# Nanobody mutations at an interface with thioredoxin

Target, thioredoxin from Bacillaceae: MIEFSTLDEIEQVIHSQPLVLVYISRENCSVCHALLPQVECILEDFKEVTGIFLSADKLPEAASRFEVLTAPAVLLYADGKEKWRGARFIQQMELRHQLTQWTNALK

Starting nanobody, numbered sequentially along the chain: QVQLQESGGGLVQAGGSLRLSCAASERLNDDMSIGWFRQAPGREREFLAQIVIARDSTYYAESVKDRTTISRDNAKNTVYLEMNNLNADDTGIYFCAALVMLNTRTKEFKHYWGQGTQVTVSS

All structures and effects on binding described here are computed predictions, not measurements.

## The CDR2 edge and the CDR3 contacts

When the binder mutation Y59K is modeled, the complex is about as stable as with the starting design, which remains the reference. In CDR2, Y59 lies against target H15, D79 and G80. Lysine keeps the H15 and D79 contacts and adds a salt bridge to D79, but it leaves G80, and binder Q50 loses hydrogen bonds to target Q12 and the H15 backbone. The gain and the losses may cancel.

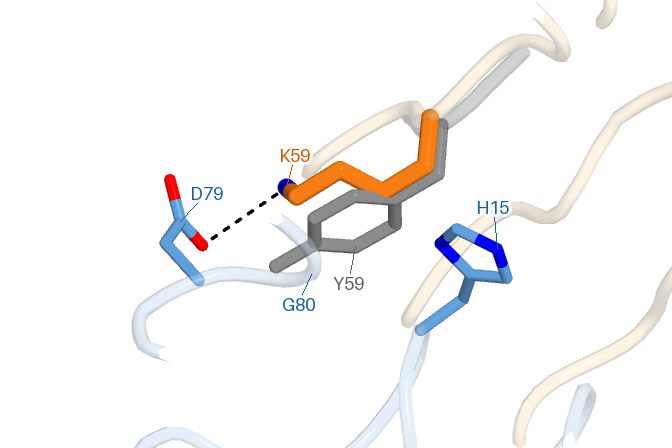
Y59K beside target H15, D79 and G80, with the old side chain gray, the new one orange and target residues blue. Here and below, any dashes link polar atoms that lie close in one sampled model; only those that persist from model to model count as bonds in the text.

The predicted effect of E108T with H111L, both in CDR3, is much weaker binding. Binder E108 has no consistent partner, whereas H111 rests on target F4 and E9 and hydrogen-bonds to Q12. The variant cannot be placed reliably on the target. Leucine's inability to form that bond is a plausible cause, although the two mutations are not separated.

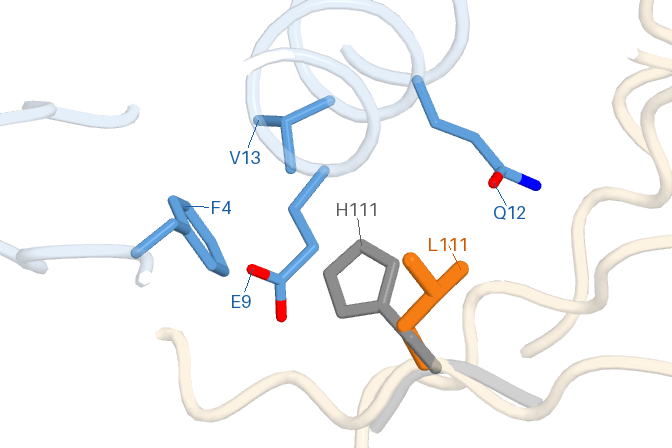
H111L near target F4, E9, Q12 and V13.

Predicted binding strength for the variant carrying L99A and F109L is far lower than for the reference. In CDR3, L99 contacts target Q12 and V13, while F109 covers I2, V13, Q17 and T50. Both replacements are smaller and may leave this partly nonpolar surface poorly filled, but no dependable model of the complex emerges to show it.

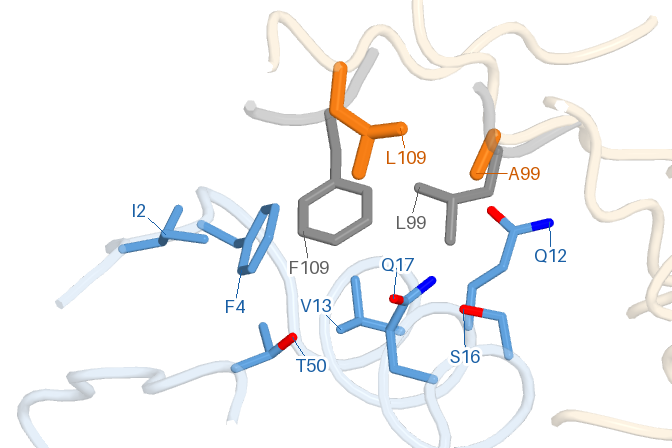
L99A and F109L overlaid on the reference complex, with target I2, Q12, V13, Q17 and T50.

With R55T and Y59L in CDR2, the binder's computed affinity falls sharply and its position on the target becomes uncertain. Binder R55 only grazes target S16, P18 and D79, while Y59 meets H15, D79 and G80. Losing the flat aromatic ring, or the positive charge near an aspartate, could each contribute.

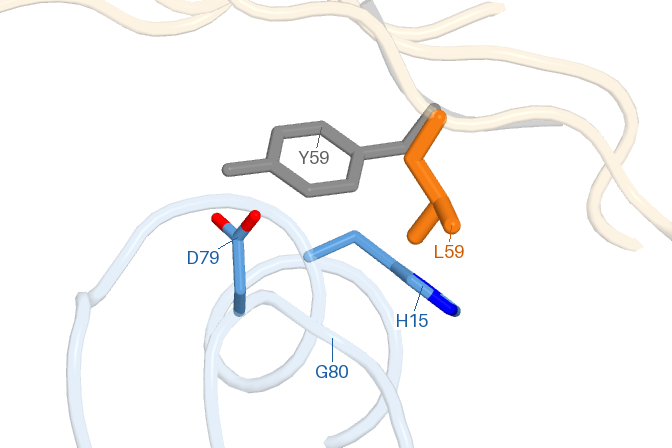
Y59L overlaid on the reference complex, with target H15, D79 and G80.

Evaluated together, Y59N and F109L severely hurt predicted binding. The pair removes one binder ring from target H15 and another from the patch around I2 and V13. The new contacts cannot be read with confidence, so reduced packing at these sites is only an inference.

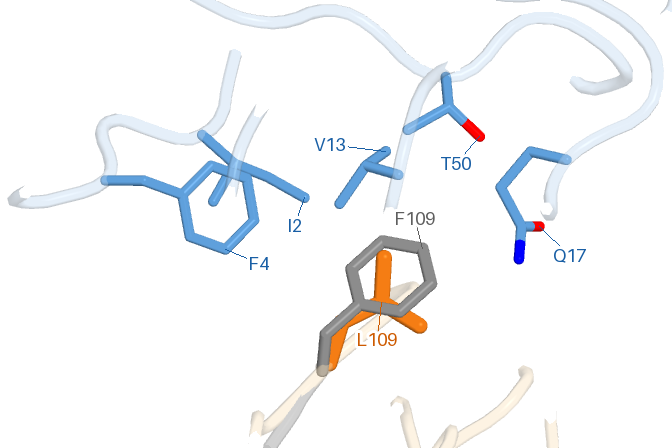
F109L among target I2, F4, V13, Q17 and T50.

Y59S with F109H is likely a major setback, and it yields no well-defined complex. Serine is probably too short to cover target H15, D79 and G80 as tyrosine does. Histidine keeps a ring at binder position 109, but a smaller, more polar one that may suit target I2 and V13 poorly.

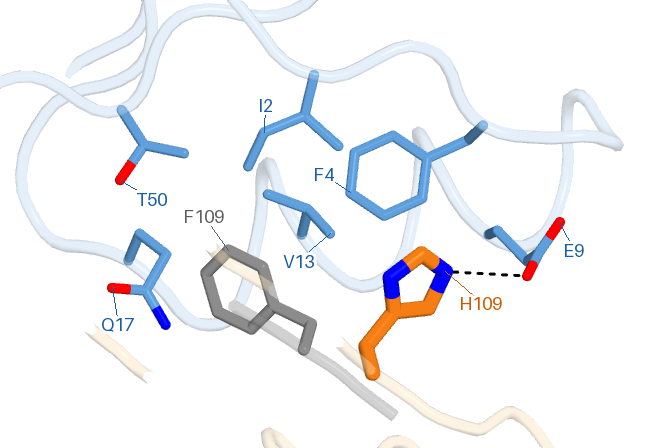
F109H among target I2, F4, E9, V13, Q17 and T50.

When F109W is modeled alone, the complex is strongly destabilized and has no reliable geometry. Tryptophan retains aromatic character but adds bulk where phenylalanine fits among target I2, V13, Q17 and T50. This single mutation suggests that the site selects for shape as well as for a nonpolar ring.

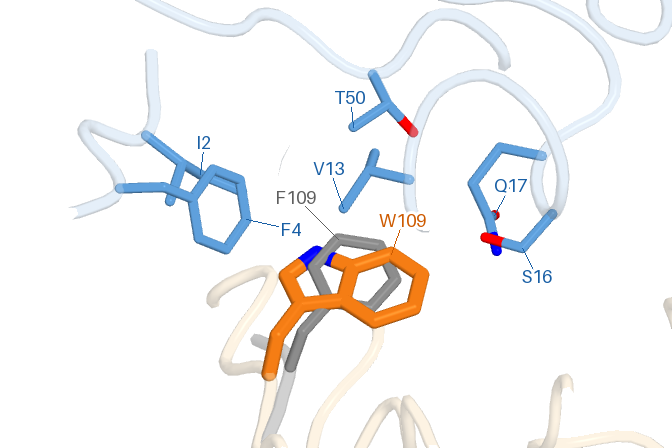
F109W among target I2, F4, V13, Q17 and T50.

## Around target Q12

The expected effect of G35F, in CDR1, is that binding gets much weaker. Binder G35 makes only glancing contact with target Q12, a residue already enclosed by binder F37, Q50, A97, L99 and H111. The variant does not dock convincingly, probably because this crowded spot has no room for a ring.

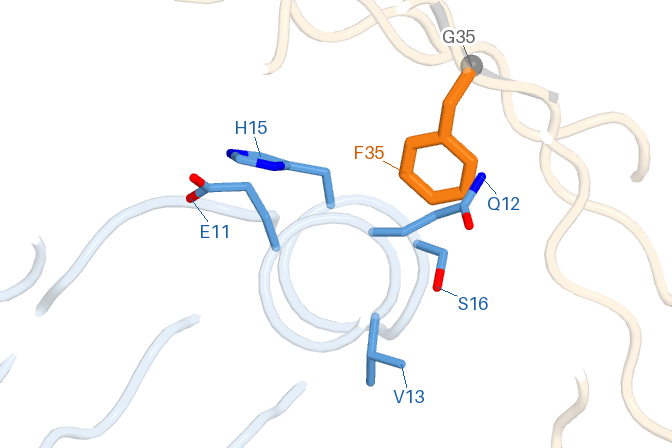
G35F overlaid on the reference complex, with target E11, Q12, V13, H15 and S16.

Modeled binding for F109T with H111K seems far weaker than for the reference, and the new contacts are unresolved. Threonine offers much less surface to target I2 and V13 than phenylalanine does. Lysine could in principle pair with target E9, but it may not reproduce histidine's hydrogen bond to Q12. Either change could account for the loss.

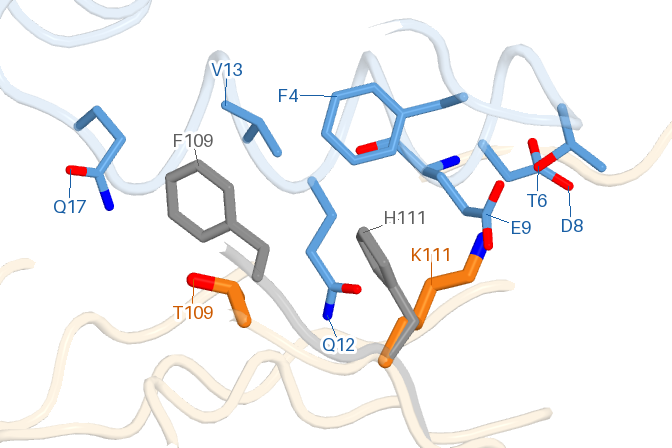
F109T and H111K overlaid on the reference complex, with target F4, D8, E9, Q12, V13 and Q17.

Through M101I and H111Q in CDR3, the binder's predicted affinity rises, and this variant becomes the reference. Position 101 only brushes target Q17 with either side chain. Q111 gives up histidine's contact with target F4, keeps the E9 contact and the hydrogen bond to Q12, and adds a hydrogen bond to the D8 backbone. A flexible amide linking these groups plausibly helps, though M101I may also contribute.

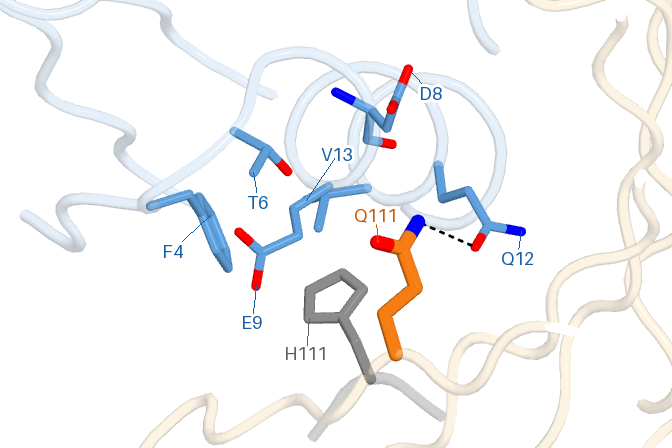
H111Q near target F4, D8, E9 and Q12.

## The CDR3 periphery and the target helix

On evaluation, N103S helps predicted binding and is carried into the reference. Neither asparagine nor serine at this CDR3 position makes a lasting contact with the target, so the contacts do not explain the gain.

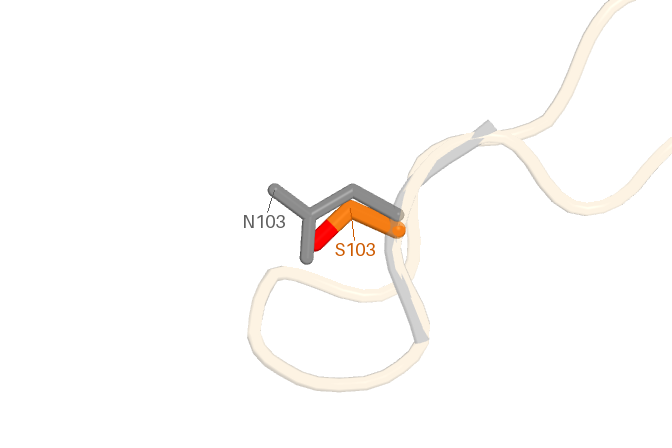
N103S in the binder, with no target residue near enough to draw.

V52T with L99I is likely an improvement, and both mutations join the reference. In CDR2, V52 rests against target S16, whereas the similarly sized threonine brings a hydroxyl and hydrogen-bonds to the H15 backbone. I99 retains leucine's contacts with target Q12 and V13. Elsewhere, binder S33 now meets target S16, while binder Q50 stops packing against H15 and Y59 parts from target D79 and G80. The new hydrogen bond may outweigh these losses, but neither mutation is tested alone.

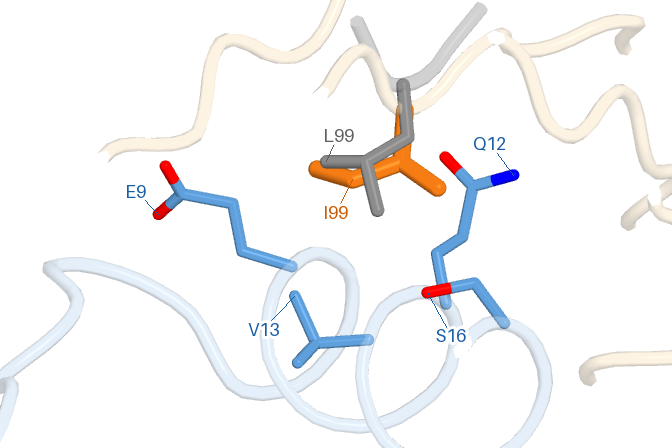
L99I beside target E9, Q12, V13 and S16.

When Q111I is modeled, the complex is greatly destabilized and the binder has no trustworthy placement. Glutamine hydrogen-bonds to target Q12 and the D8 backbone, which an isoleucine side chain cannot do. As with the earlier leucine-containing variant, a hydrocarbon appears ill suited to these polar, acidic surroundings.

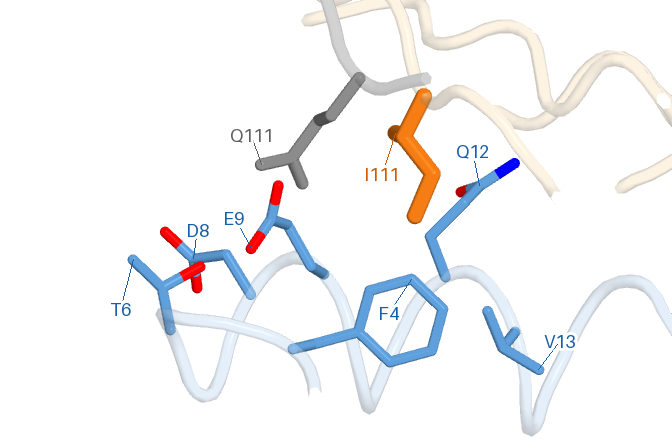
Q111I near target F4, D8, E9 and Q12.

The predicted effect of T52Y is far weaker binding, with no clear binding mode. Binder T52 sits close enough to the target helix to bond with the H15 backbone. Tyrosine probably cannot fit a space that accommodates the compact valine and threonine.

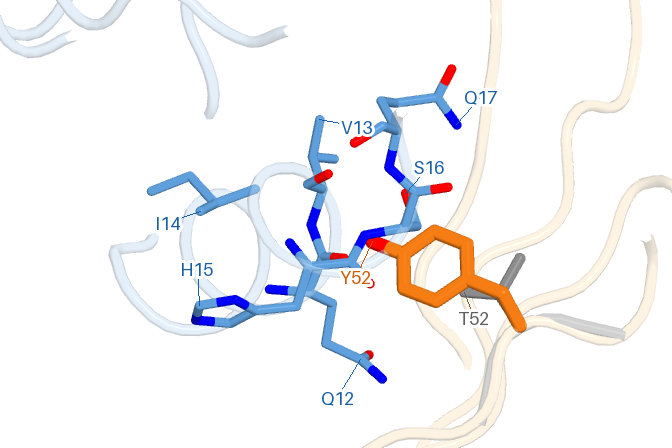
T52Y overlaid on the reference complex, with target Q12, H15, S16 and Q17.

## The target's N-terminal segment and adjoining helix

Computed binding strength for R55W with F109Y is far below that of the reference. In the current reference, binder R55 hydrogen-bonds to the target S16 backbone and lies against P18, while F109 contacts target I2, F4, V13, Q17 and T50. Tryptophan lacks arginine's flexible reach and tyrosine adds a polar tip, but the modeled complex is too uncertain to show which matters.

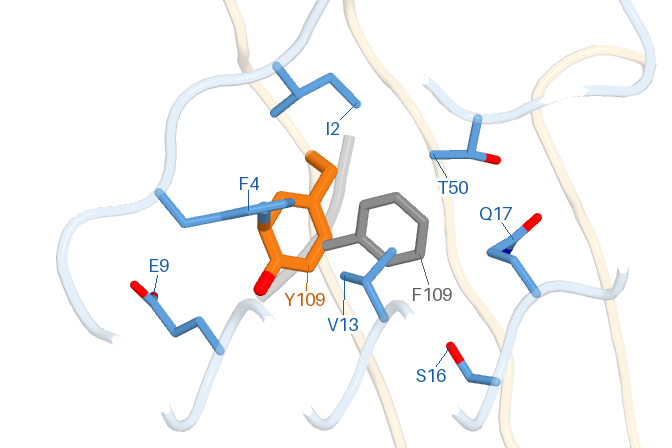
F109Y, from the variant that also carries R55W, among target I2, F4, V13, Q17 and T50.

With F109Y alone, predicted affinity again falls steeply. Y109 keeps target I2 and F4, and it contacts and hydrogen-bonds to E9, but it leaves V13, Q17 and T50. Binder I99 also picks up target E9, while binder F47 loses target E11, and T52 and Q111 lose their bonds to the target backbone at H15 and D8. The hydroxyl appears to draw the ring toward a polar partner at a cost across the interface.

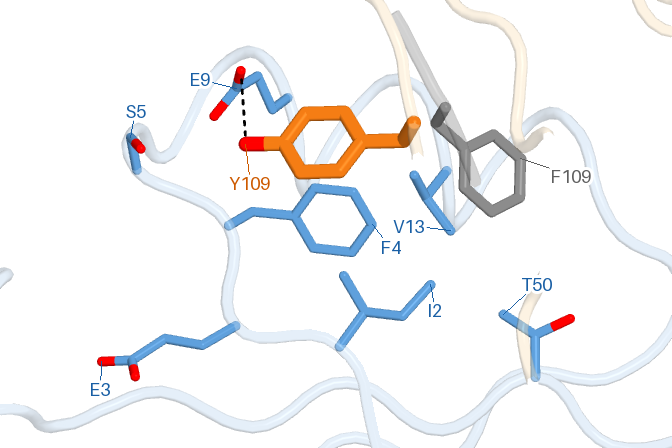
F109Y among target I2, F4, E9, V13 and T50.

Evaluated alone, Q111H, which restores the starting residue, badly hurts predicted binding. Histidine contacts target E9 and Q12 and still hydrogen-bonds to Q12, but the bond to the D8 backbone disappears. Binder Q50 loses packing and a hydrogen bond with target Q12, and S33 leaves target S16. New contacts from binder Y59 to target G80 and from I101 to target Q17 evidently do not compensate. The reversal supports glutamine at 111 in this background.

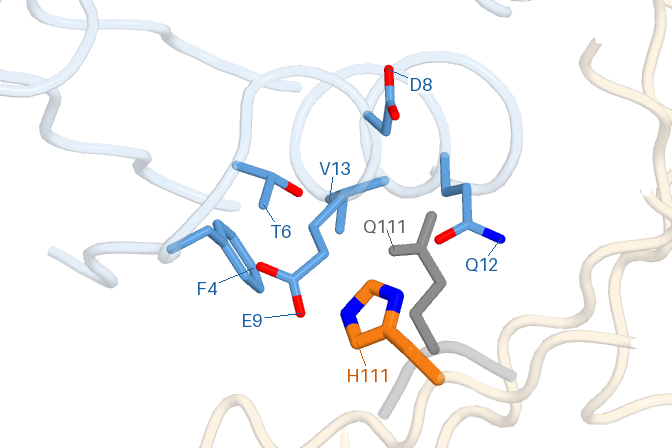
Q111H near target F4, D8, E9 and Q12.

K107M, in CDR3, is likely a large setback. Binder K107 lies against target I2, and the methionine variant gives no credible arrangement of the complex. Methionine should be able to make a similar nonpolar contact, so packing alone does not explain the result. The positive charge may matter against this acidic target.

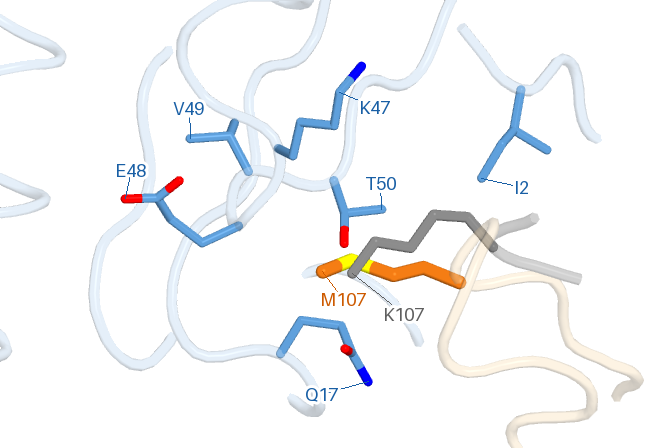
K107M overlaid on the reference complex, with target I2, Q17, K47, E48 and T50.

When G35R and I99W are modeled together, the complex is heavily destabilized and its contacts cannot be assigned. In the reference, binder G35 skims target Q12, and I99 fits against Q12 and V13. Two large side chains probably overcrowd this region, in line with the G35F result, although their separate effects are unknown.

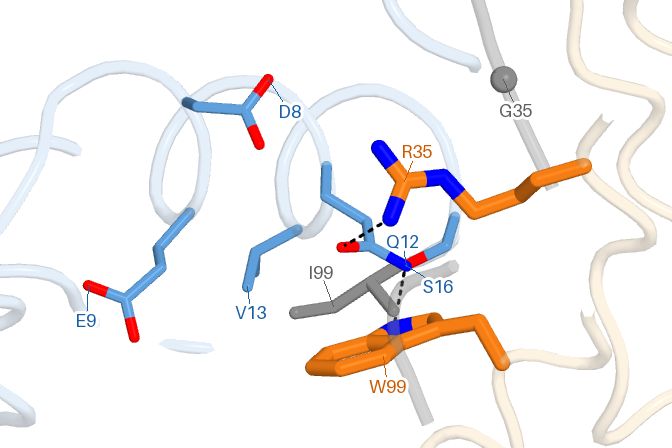
G35R and I99W near target D8, E9, Q12, V13 and S16.

## The whole interface

The best design carries V52T, L99I, M101I, N103S and H111Q. It is predicted to bind far better than the starting nanobody, and its interface is modeled with confidence.

Final sequence: QVQLQESGGGLVQAGGSLRLSCAASERLNDDMSIGWFRQAPGREREFLAQITIARDSTYYAESVKDRTTISRDNAKNTVYLEMNNLNADDTGIYFCAAIVILSTRTKEFKQYWGQGTQVTVSS

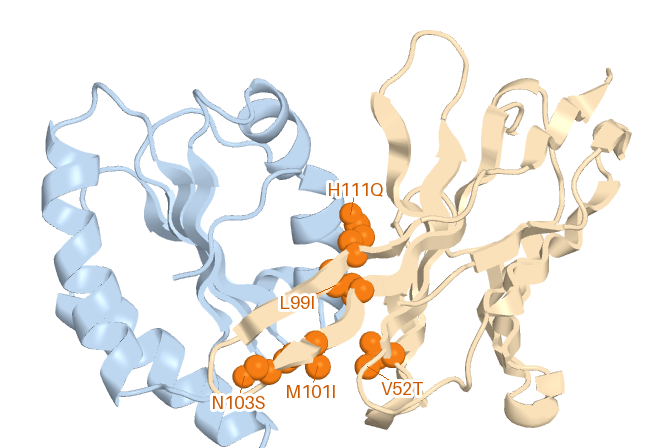
The final complex, with the target pale blue, the binder pale orange and side chains that differ from the start as orange spheres.

The predictions favor a binder that lines the target helix from D8 to S16 with hydrogen bonds and close-fitting side chains. Target Q12 is central, bonding with binder Q50, Q111 and the A97 backbone. Glutamine at 111, threonine at 52 and arginine at 55 reach the target backbone at D8, H15 and S16, respectively. The binder framework also takes part, though no variant tests it: R45 forms a salt bridge with target D8, and the aromatic F37, F47 and W113 lie along the helix.

For packing, the favored binder has phenylalanine at 109 against target I2, F4 and V13, and a medium-sized aliphatic residue at 99 against Q12 and V13. Lysine is preferred to methionine at 107, and serine to asparagine at 103, for reasons the contacts leave open. Position 59, beside target H15, accepts tyrosine or lysine.

The predictions disfavor bulky side chains at binder positions 35 and 52, nonpolar residues or histidine at 111, and a larger or hydroxylated ring at 109. Smaller residues at 109 and large size changes at 99 also fare poorly, although they appear only alongside other mutations. An added salt bridge or hydrogen bond brings no predicted gain in the variants where existing hydrogen bonds to the target helix are lost.